The target was a four helix bundle protein from Bacteria candidate phyla, or possibly one domain of it.

Target sequence: MESYKKLTTYILATIIFDLTIVFCRRWIDPKSRTTDQMIQAARSGKQNIAEGASVQSLESYIKLLGVTEGSQRELAADFEDFLRQRKLPIWEKDNPGVRRFRKFRAIWLKPNQPNTPNLPNSPVEAANMLLTFCQMETFLLKRQIEALKDKFVREGGFRENLFKKRLDYRHKTGTIQKAL

Starting nanobody, numbered sequentially like the target: EVQLQASGGGLVQAGGSLRLSCAASGRTFSDDDVAWFRQAPGKEREFVTAIFLIFDFTSYTDSVKGRFTISRDNAKNTVYLEMNSLKPEDTAVYYCATRLLLYNLLDFSAEKYDYWGQGTQVTVSS

The two are predicted to dock like this:
């Protein structure tokens, strides 16, 4: 089983992509450039997580995840625009519907074939669901990026810890192991 | 580097209450994803409870449901475990832990957790 397919960010991005397709088919003009742009943003987000897992440069990986975060923010804005243009409410963070969407854990347990939830039949509920998922995705991507940066710093190359770190290493040998 | 510190253990009579704290320092490993584990003498470390704030999600092992409550203080970067109706079976060393990457949110296996606090002893007398 490939490790990136088990990442919560990848699973959620896949669900967002699948549901965005359904959303656009139900409520967006299929000939609209908006449909193409929304689907491409969702697809690009998912695929950049997968591509990032295969690059050898940590900097390149972090950069690709940053592009994914940007794509998810653009998609979130599209769902906000959908709601605003139809005079439908954007639900606040404490709305019972938003809290329910955050709790739907069955989706998160199937890393290879996410059990994508049914998109609600109500356009206000469907758009708020996808907006909530996009907001969760951007939060999780920020955390993944920070974790990767911390991993790089913690496991920083022995070669990059030149002479100026040698004295610091000796001072801390009793607490954190790094054999020379 | 993430540093975790579990505290608040002690000796308490059966039926009593305790509150454990897990304070985190360092960057990134927010207390959004903190788990409590416990280890009784002669037993393996077992999952007790976890919190994920972004998912509005808490999970409890069956033996503590309704008695234990996990929560977070946003201002203090601290996770709490409120333990009520304590039983002698709850006697253990309690540890808090966090993990770097989120794979399979409901896999609470101890090997999935990367950073561990020092344990705090809870002793429940009959």
């Amino acid at each position: 089983m490939e490790s990136y397919k088990k990442l919560t960010t990848y699973i959620l991005a896949t669900i967002i992509f699948d549901l965005t397709i359904v959303f656009c088919r139900r409520w967006i003009d299929p000939k609209s450039r908006t449909t193409d742009q929304m689907i491409q943003a969702a697809r690009s987000g998912k695929q950049n997580i997968a591509e990032g897992a295969s690059v050898q440069s940590l900097e390149s990986y972090i950069k690709l995840l940053g592009v994914t975060e940007g794509s998810q923010r653009e998609l979130a804005a599209d769902f906000e625009d959908f709601l605003r243009q139809r005079k439908l409410p954007i639900w606040e963070k404490d709305n019972p519907g938003v809290r329910r969407f955050r709790k739907f854990r069955a989706i998160w347990l199937k890393p290879n074939q996410p059990n994508t939830p049914n998109l609600p039949n109500s356009p206000v509920e469907a758009a708020n669901m996808l907006l909530t998922f996009c907001q969760m995705e951007t939060f999780l991507l920020k955390r993944q990026i920070e974790a990767l940066k911390d991993k790089f710093v913690r496991e920083g190359g022995f070669r990059e810890n030149l002479f100026k770190k040698r004295l610091d290493y000796r001072h801390k040998t009793g607490t954190i192991q790094k054999a020379l | 580097e993430v540093q975790l510190q579990a505290s608040g253990g002690g000796l308490v009579q059966a039926g009593g209450s305790l509150r454990l704290s897990c304070a985190a320092s360092g960057r990134t490993f927010s207390d959004d994803d903190v788990a409590w584990f416990r280890q009784a003498p002669g037993k393996e470390r077992e999952f007790v409870t976890a919190i994920f704030l972004i998912f509005d999600f808490t999970s409890y092992t069956d033996s503590v449901k309704g008695r234990f409550t996990i929560s977070r203080d946003n201002a203090k970067n601290t996770v709490y475990l409120e333990m009520n109706s304590l039983k002698p079976e709850d006697t253990a060393v309690y540890y808090c832990a966090t993990r770097l990457l989120l794979y399979n949110l409901l896999d609470f296996s101890a090997e999935k957790y990367d950073y561990w606090g020092q344990g705090t002893q809870v002793t429940v007398s009959s």

Every structure and change in binding described here came from computer prediction, and none was measured in the lab.

## L105I and K112R

The model's output for L105I with K112R, both in CDR3, was greatly improved binding over the starting design. L105 had rested against target W108, whereas isoleucine only grazed target T8 and L109. K112 had no steady partner, but arginine formed a salt bridge with target E2, and binder Y103 gained a backbone hydrogen bond to target T8. The new bridge was a plausible contributor, though neither mutation was tried alone. This mutant became the incumbent.

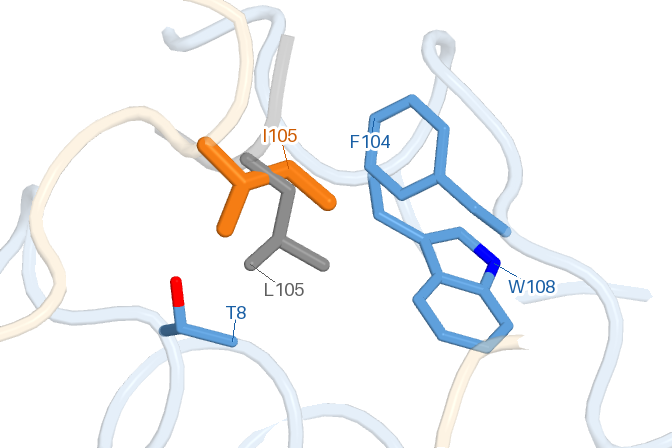
L105I is shown near target T8, F104 and W108, with the old side chain gray, the new one orange and target residues blue. Only one of the repeated predictions is pictured each time, with dashes for its possible hydrogen bonds; some don't hold up in repeat predictions, and the text doesn't count them.

## I54P

Per the model, I54P in CDR2 probably impaired recognition severely. Isoleucine had lain against target M136 and F139 and made a backbone hydrogen bond to target R102. The mutant could not be placed reliably and was dropped. Proline lacks an amide hydrogen and restricts the backbone, which may have distorted the loop.

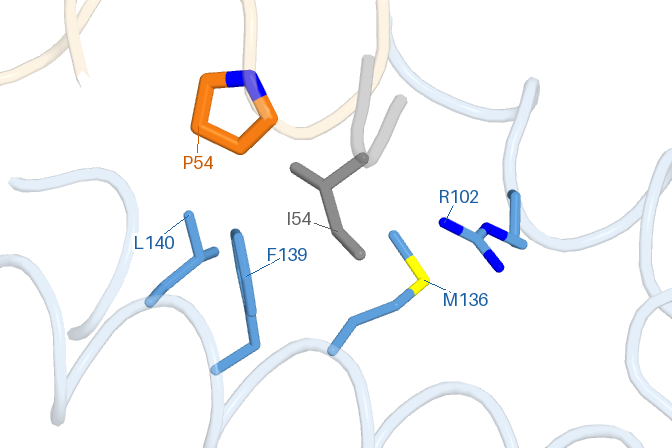
I54P is shown with target R102, M136, F139 and L140.

## F57I and R99H

The predicted effect of F57I in CDR2 with R99H in CDR3, judged against the incumbent, was a large reduction in binding. Binder F57 had no steady contact, while binder R99 had a backbone hydrogen bond to target R143. No dependable complex emerged, leaving the cause unclear, and the incumbent stayed.

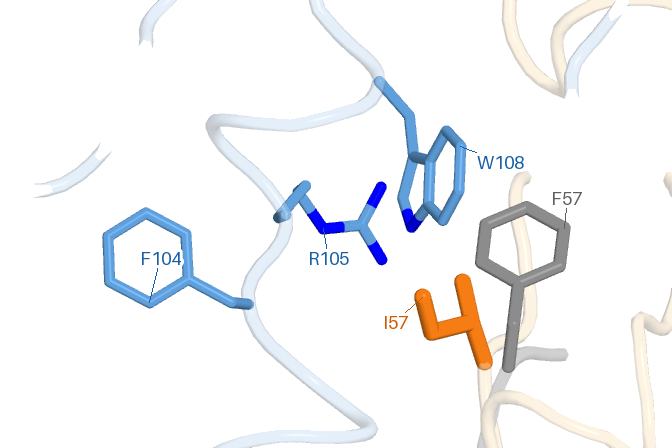
F57I is shown with target F104, R105 and W108.

## D33N

Modelled engagement of the target by the CDR1 mutant D33N waned sharply. Aspartate had formed a salt bridge with target R143, whereas neutral asparagine held no steady contact. Backbone hydrogen bonds from binder R99 to target R143 and binder Y103 to target T8 also went, although binder T28 gained one to target R143. Losing a negative charge beside that arginine probably mattered, and D33 was retained.

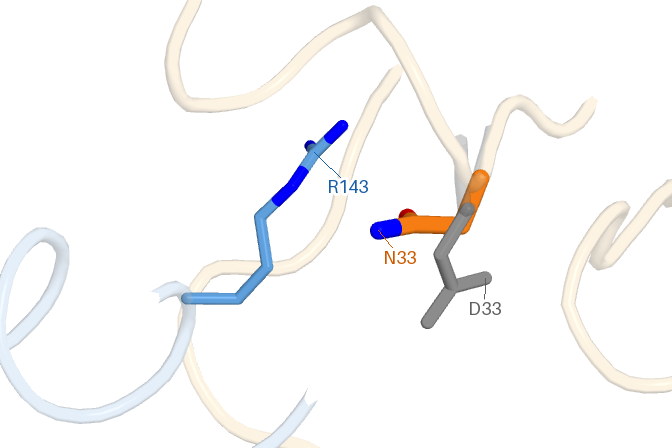
D33N is shown with target R143.

## L101M and Y103H

For L101M with Y103H in CDR3, the model returned heavily impaired binding. L101 had touched target Q144, and Y103 had lain against target E2, K6 and L7, with a backbone hydrogen bond to T8. The mutant found no credible placement and was discarded. A smaller, more polar ring or a more flexible methionine could each have loosened the fit.

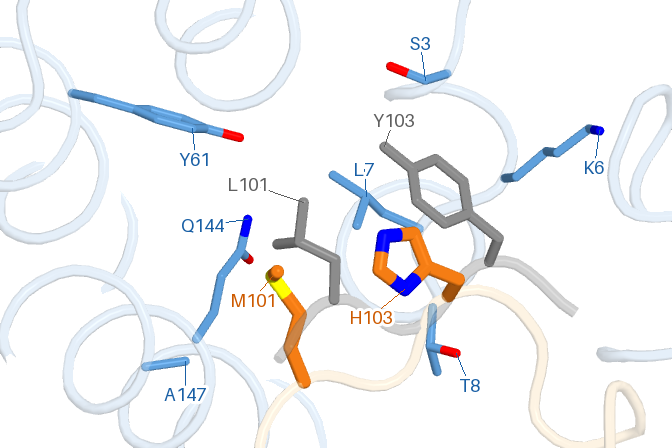
Y103H and L101M are shown with target K6, L7, T8, Q144 and A147.

## I54L

According to the model, I54L probably enhanced recognition. Leucine kept the contacts with target M136 and F139 and added L140, while giving up the backbone hydrogen bond to R102. Branching farther from the backbone may have suited this hydrophobic patch better.

Contacts changed elsewhere too. Binder D31 gained salt bridges with target K93 and R102, while binder D33 and R99 let go of target R143, and binder R27 approached that like charge. The D33 bridge was therefore dispensable in this arrangement. I54L joined the incumbent.

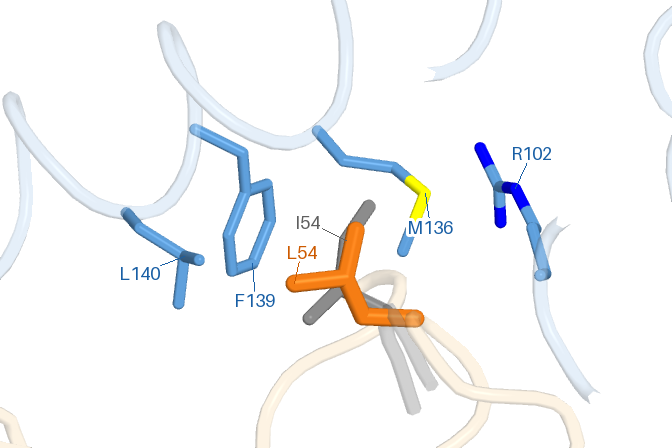
I54L is shown with target R102, M136, F139 and L140.

## L102D

Against the incumbent, the computed effect of L102D in CDR3 was a steep drop in binding. Leucine had been tied to target T8 by hydrogen bonds, including a backbone-to-backbone one. Aspartate instead hydrogen-bonded to the backbone of target T8 and to T9 and Q144, and the pose shifted. Binder L100 lost target E146, and binder L101 lost target L7. The new polar contacts apparently could not repay the disturbance and the cost of stripping water from a charge, so leucine stayed.

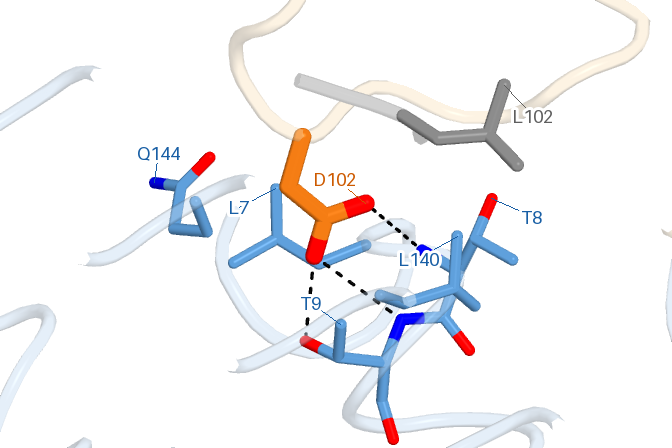
L102D is shown with target L7, T8, T9, L140 and Q144.

## L106Y

Predicted engagement by the CDR3 mutant L106Y fell markedly. Leucine had only brushed target K110, whereas tyrosine settled against target W108. Binder R99 also regained its backbone hydrogen bond to target R143, and binder R27 left that like charge. These favorable-looking changes did not explain the loss, and the mutation was dropped.

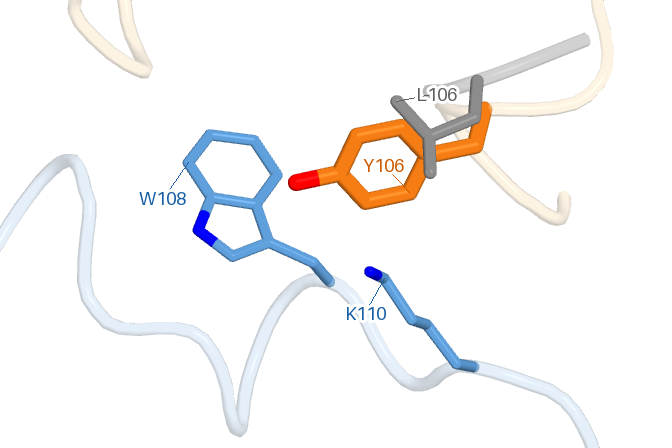
L106Y is shown with target W108 and K110.

## Y103R and N104A

The model reported much poorer binding for Y103R with N104A in CDR3. Y103 had covered target E2, K6 and L7, while N104 had only skimmed target T8 and L109. The mutant's position was too uncertain to read contacts from. Replacing a ring with a positive charge beside target K6 might have hurt, but so might a change in loop shape from alanine. Neither was kept.

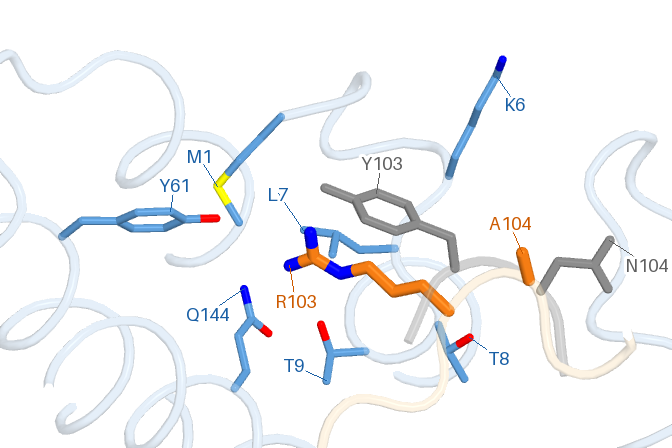
Y103R and N104A, laid onto the earlier design's pose, are shown with target K6, L7, T8 and T9.

## D32Y and Y115H

By the model's account, D32Y in CDR1 with Y115H in CDR3 probably damaged recognition badly. D32 had touched target F139 and formed a salt bridge with R143, while tyrosine made no steady contact. Binder position 115 grazed target D150 before and after. The pose shifted, and although binder D33 took up target R143, binder D31 lost its bridges to target K93 and R102. Removing the aspartate seemed the likelier cause, without being isolated. The incumbent stood.

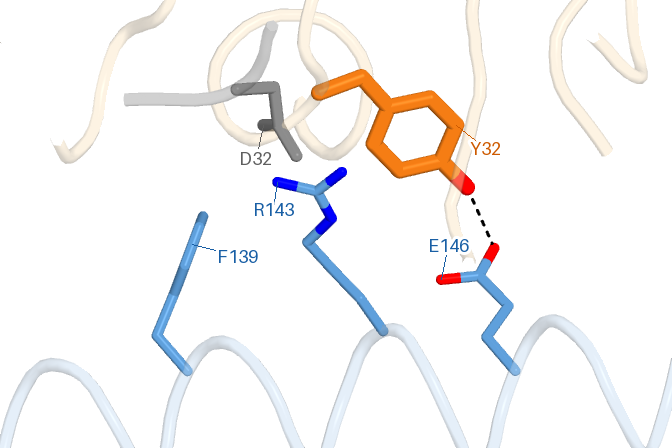
D32Y is shown with target F139, R143 and E146.

## D56Y

The predicted effect of D56Y in CDR2 on binding was about neutral relative to the incumbent. Aspartate had formed a salt bridge with target R99 and touched K103. Tyrosine lay against target R99, R102 and K103 and hydrogen-bonded to the backbone of K93. Aromatic rings can sit well along arginine and lysine side chains, which perhaps offset the lost bridge. D56 remained.

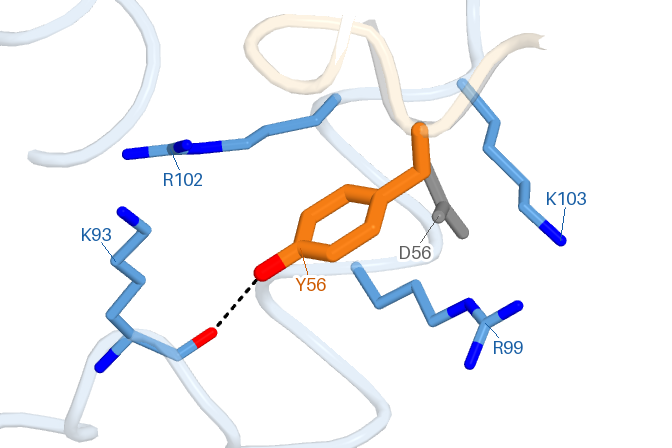
D56Y is shown with target K93, R99, R102 and K103.

## F29L and S30E

In the model, engagement by the CDR1 mutant carrying F29L and S30E intensified. F29 had no steady contact, and leucine just reached target R143. S30 had grazed target F139, whereas glutamate formed a salt bridge with R143. Binder I105 and L106 also closed onto target W108, and binder Y103 recovered its backbone hydrogen bond to target T8. Another acid by R143 made chemical sense, but the credit belonged to the pair, and both entered the incumbent.

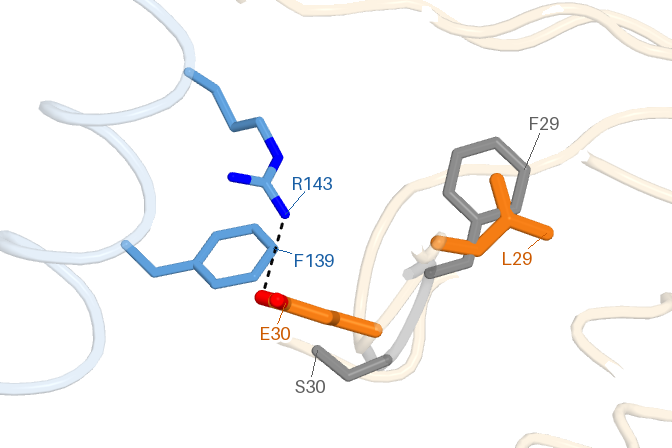
S30E and F29L are shown with target F139 and R143.

## D32F

The model's verdict on D32F was greatly weakened binding. Phenylalanine still touched target R143 but lost the aspartate's salt bridge to it and the contact with target F139. Binder E30 lost its bridge to that arginine too, though binder D33 gained one. This mutation came alone, strengthening the inference that the position favored a small acid over a ring. D32 stayed.

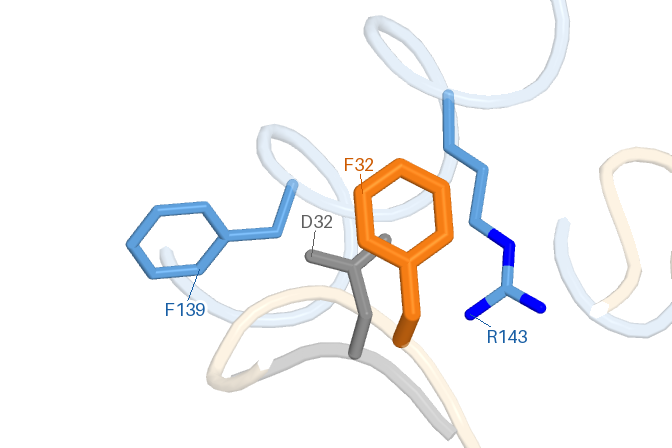
D32F is shown with target F139 and R143.

## L106F and R112G

Per the model, L106F with R112G in CDR3 probably cost a great deal of recognition. L106 had rested on target W108 and L109, and R112 had paired with target E2. The mutant had no trustworthy pose and was set aside. Glycine could not form that salt bridge, and the ring echoed L106Y, so either mutation might have been responsible.

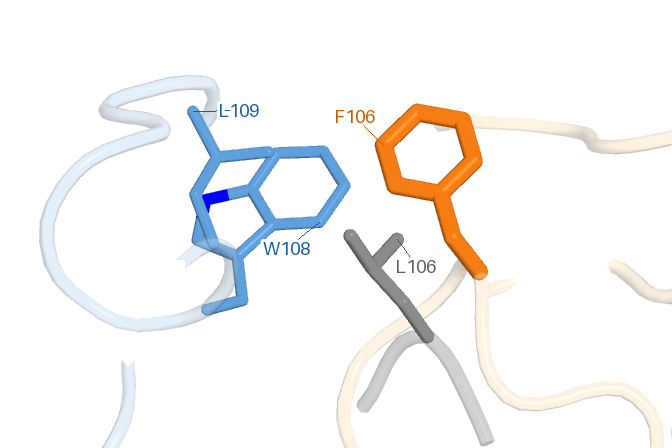
L106F, laid onto the earlier design's pose, is shown with target W108 and L109.

## L54K and I105W

For L54K in CDR2 with I105W in CDR3, the computed effect on binding was a major reduction from the incumbent. L54 had nestled against target M136, F139 and L140, and I105 against target W108. The model could not settle on a complex. Lysine may have brought a charge into a greasy patch, or tryptophan may have crowded its neighbors. Neither was carried forward.

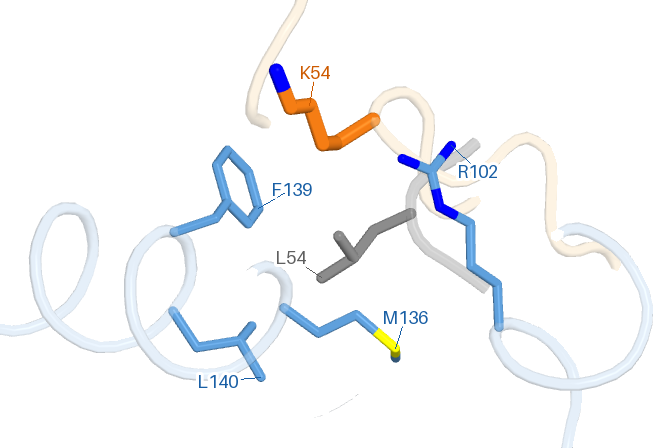
L54K is shown with target R102, M136, F139 and L140.

## Y103F

Predicted engagement by the Y103F mutant persisted essentially unchanged. Like tyrosine, phenylalanine lay against target E2, K6 and L7 and kept the backbone hydrogen bond to T8. The hydroxyl thus appeared to contribute little, and the incumbent kept tyrosine.

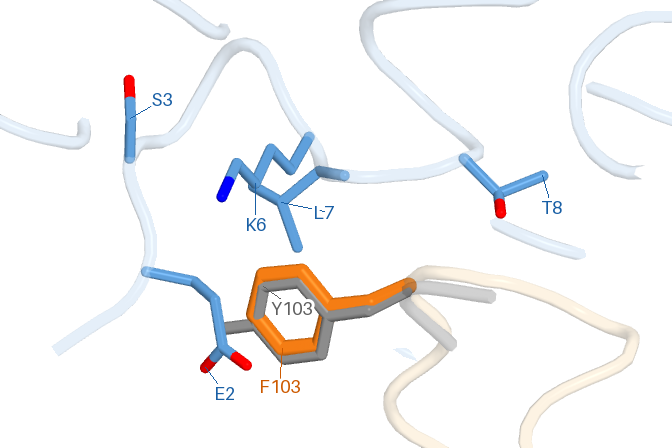
Y103F is shown with target E2, S3, K6, L7 and T8.

## L100S and L101P

The model gave far weaker binding for L100S with L101P in CDR3. L100 had leaned on target R143, E146 and A147, and L101 on target L7 and Q144. No reliable arrangement emerged. Serine would offer less hydrophobic surface and proline could bend the loop, though their effects were not separated. Both leucines stayed.

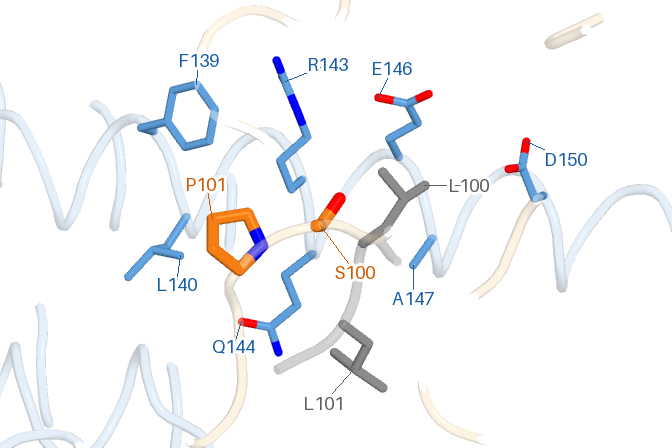
L101P and L100S, laid onto the earlier design's pose, are shown with target L7, R143, Q144, E146 and A147.

## The resulting design

The best design carried F29L, S30E, I54L, L105I and K112R. Its interface was modelled with confidence, and its predicted binding far exceeded that of the start.

Final sequence: EVQLQASGGGLVQAGGSLRLSCAASGRTLEDDDVAWFRQAPGKEREFVTAIFLLFDFTSYTDSVKGRFTISRDNAKNTVYLEMNSLKPEDTAVYYCATRLLLYNILDFSAERYDYWGQGTQVTVSS

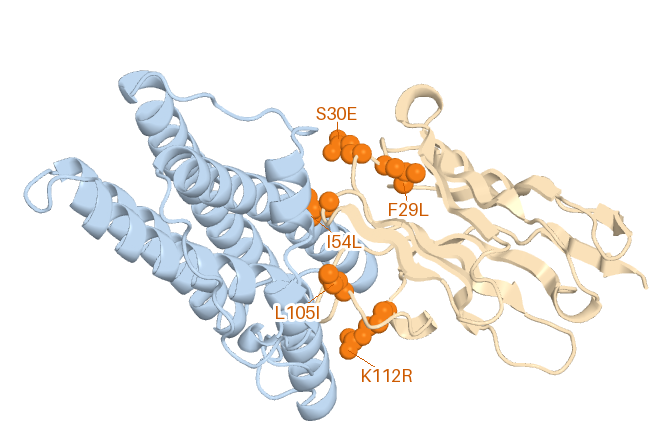
The whole final complex is shown with the target pale blue, the binder pale orange and side chains that differ from the start as orange spheres.

## What the target wanted

The predictions favored acids in CDR1 facing the target's basic residues. Binder E30 and D32 paired with target R143, and binder D31 with target K93 and R102. Binder position 56, beside target R99 and K103, accepted either aspartate or tyrosine.

They also favored hydrophobic side chains over target W108, M136, F139 and L140. Leucine was the best residue tried at binder position 54, while binder F55, never varied, covered much of that surface. Binder I105 and L106 met target W108 as well.

Elsewhere in CDR3, the favored design kept leucines at 100 and 101 against the target helix around R143 to A147, and L102 with its backbone bonded to target T8. Tyrosine or phenylalanine served at 103 against target E2, K6 and L7, and binder R112 paired with target E2.

The single mutations to avoid, by these predictions, were proline at binder position 54, aspartate at 102, phenylalanine at 32, tyrosine at 106 and, at least before I54L, asparagine at 33. The paired mutations suggested more tentative caution about lysine at 54, histidine or arginine at 103, and giving up the leucines at 100 and 101.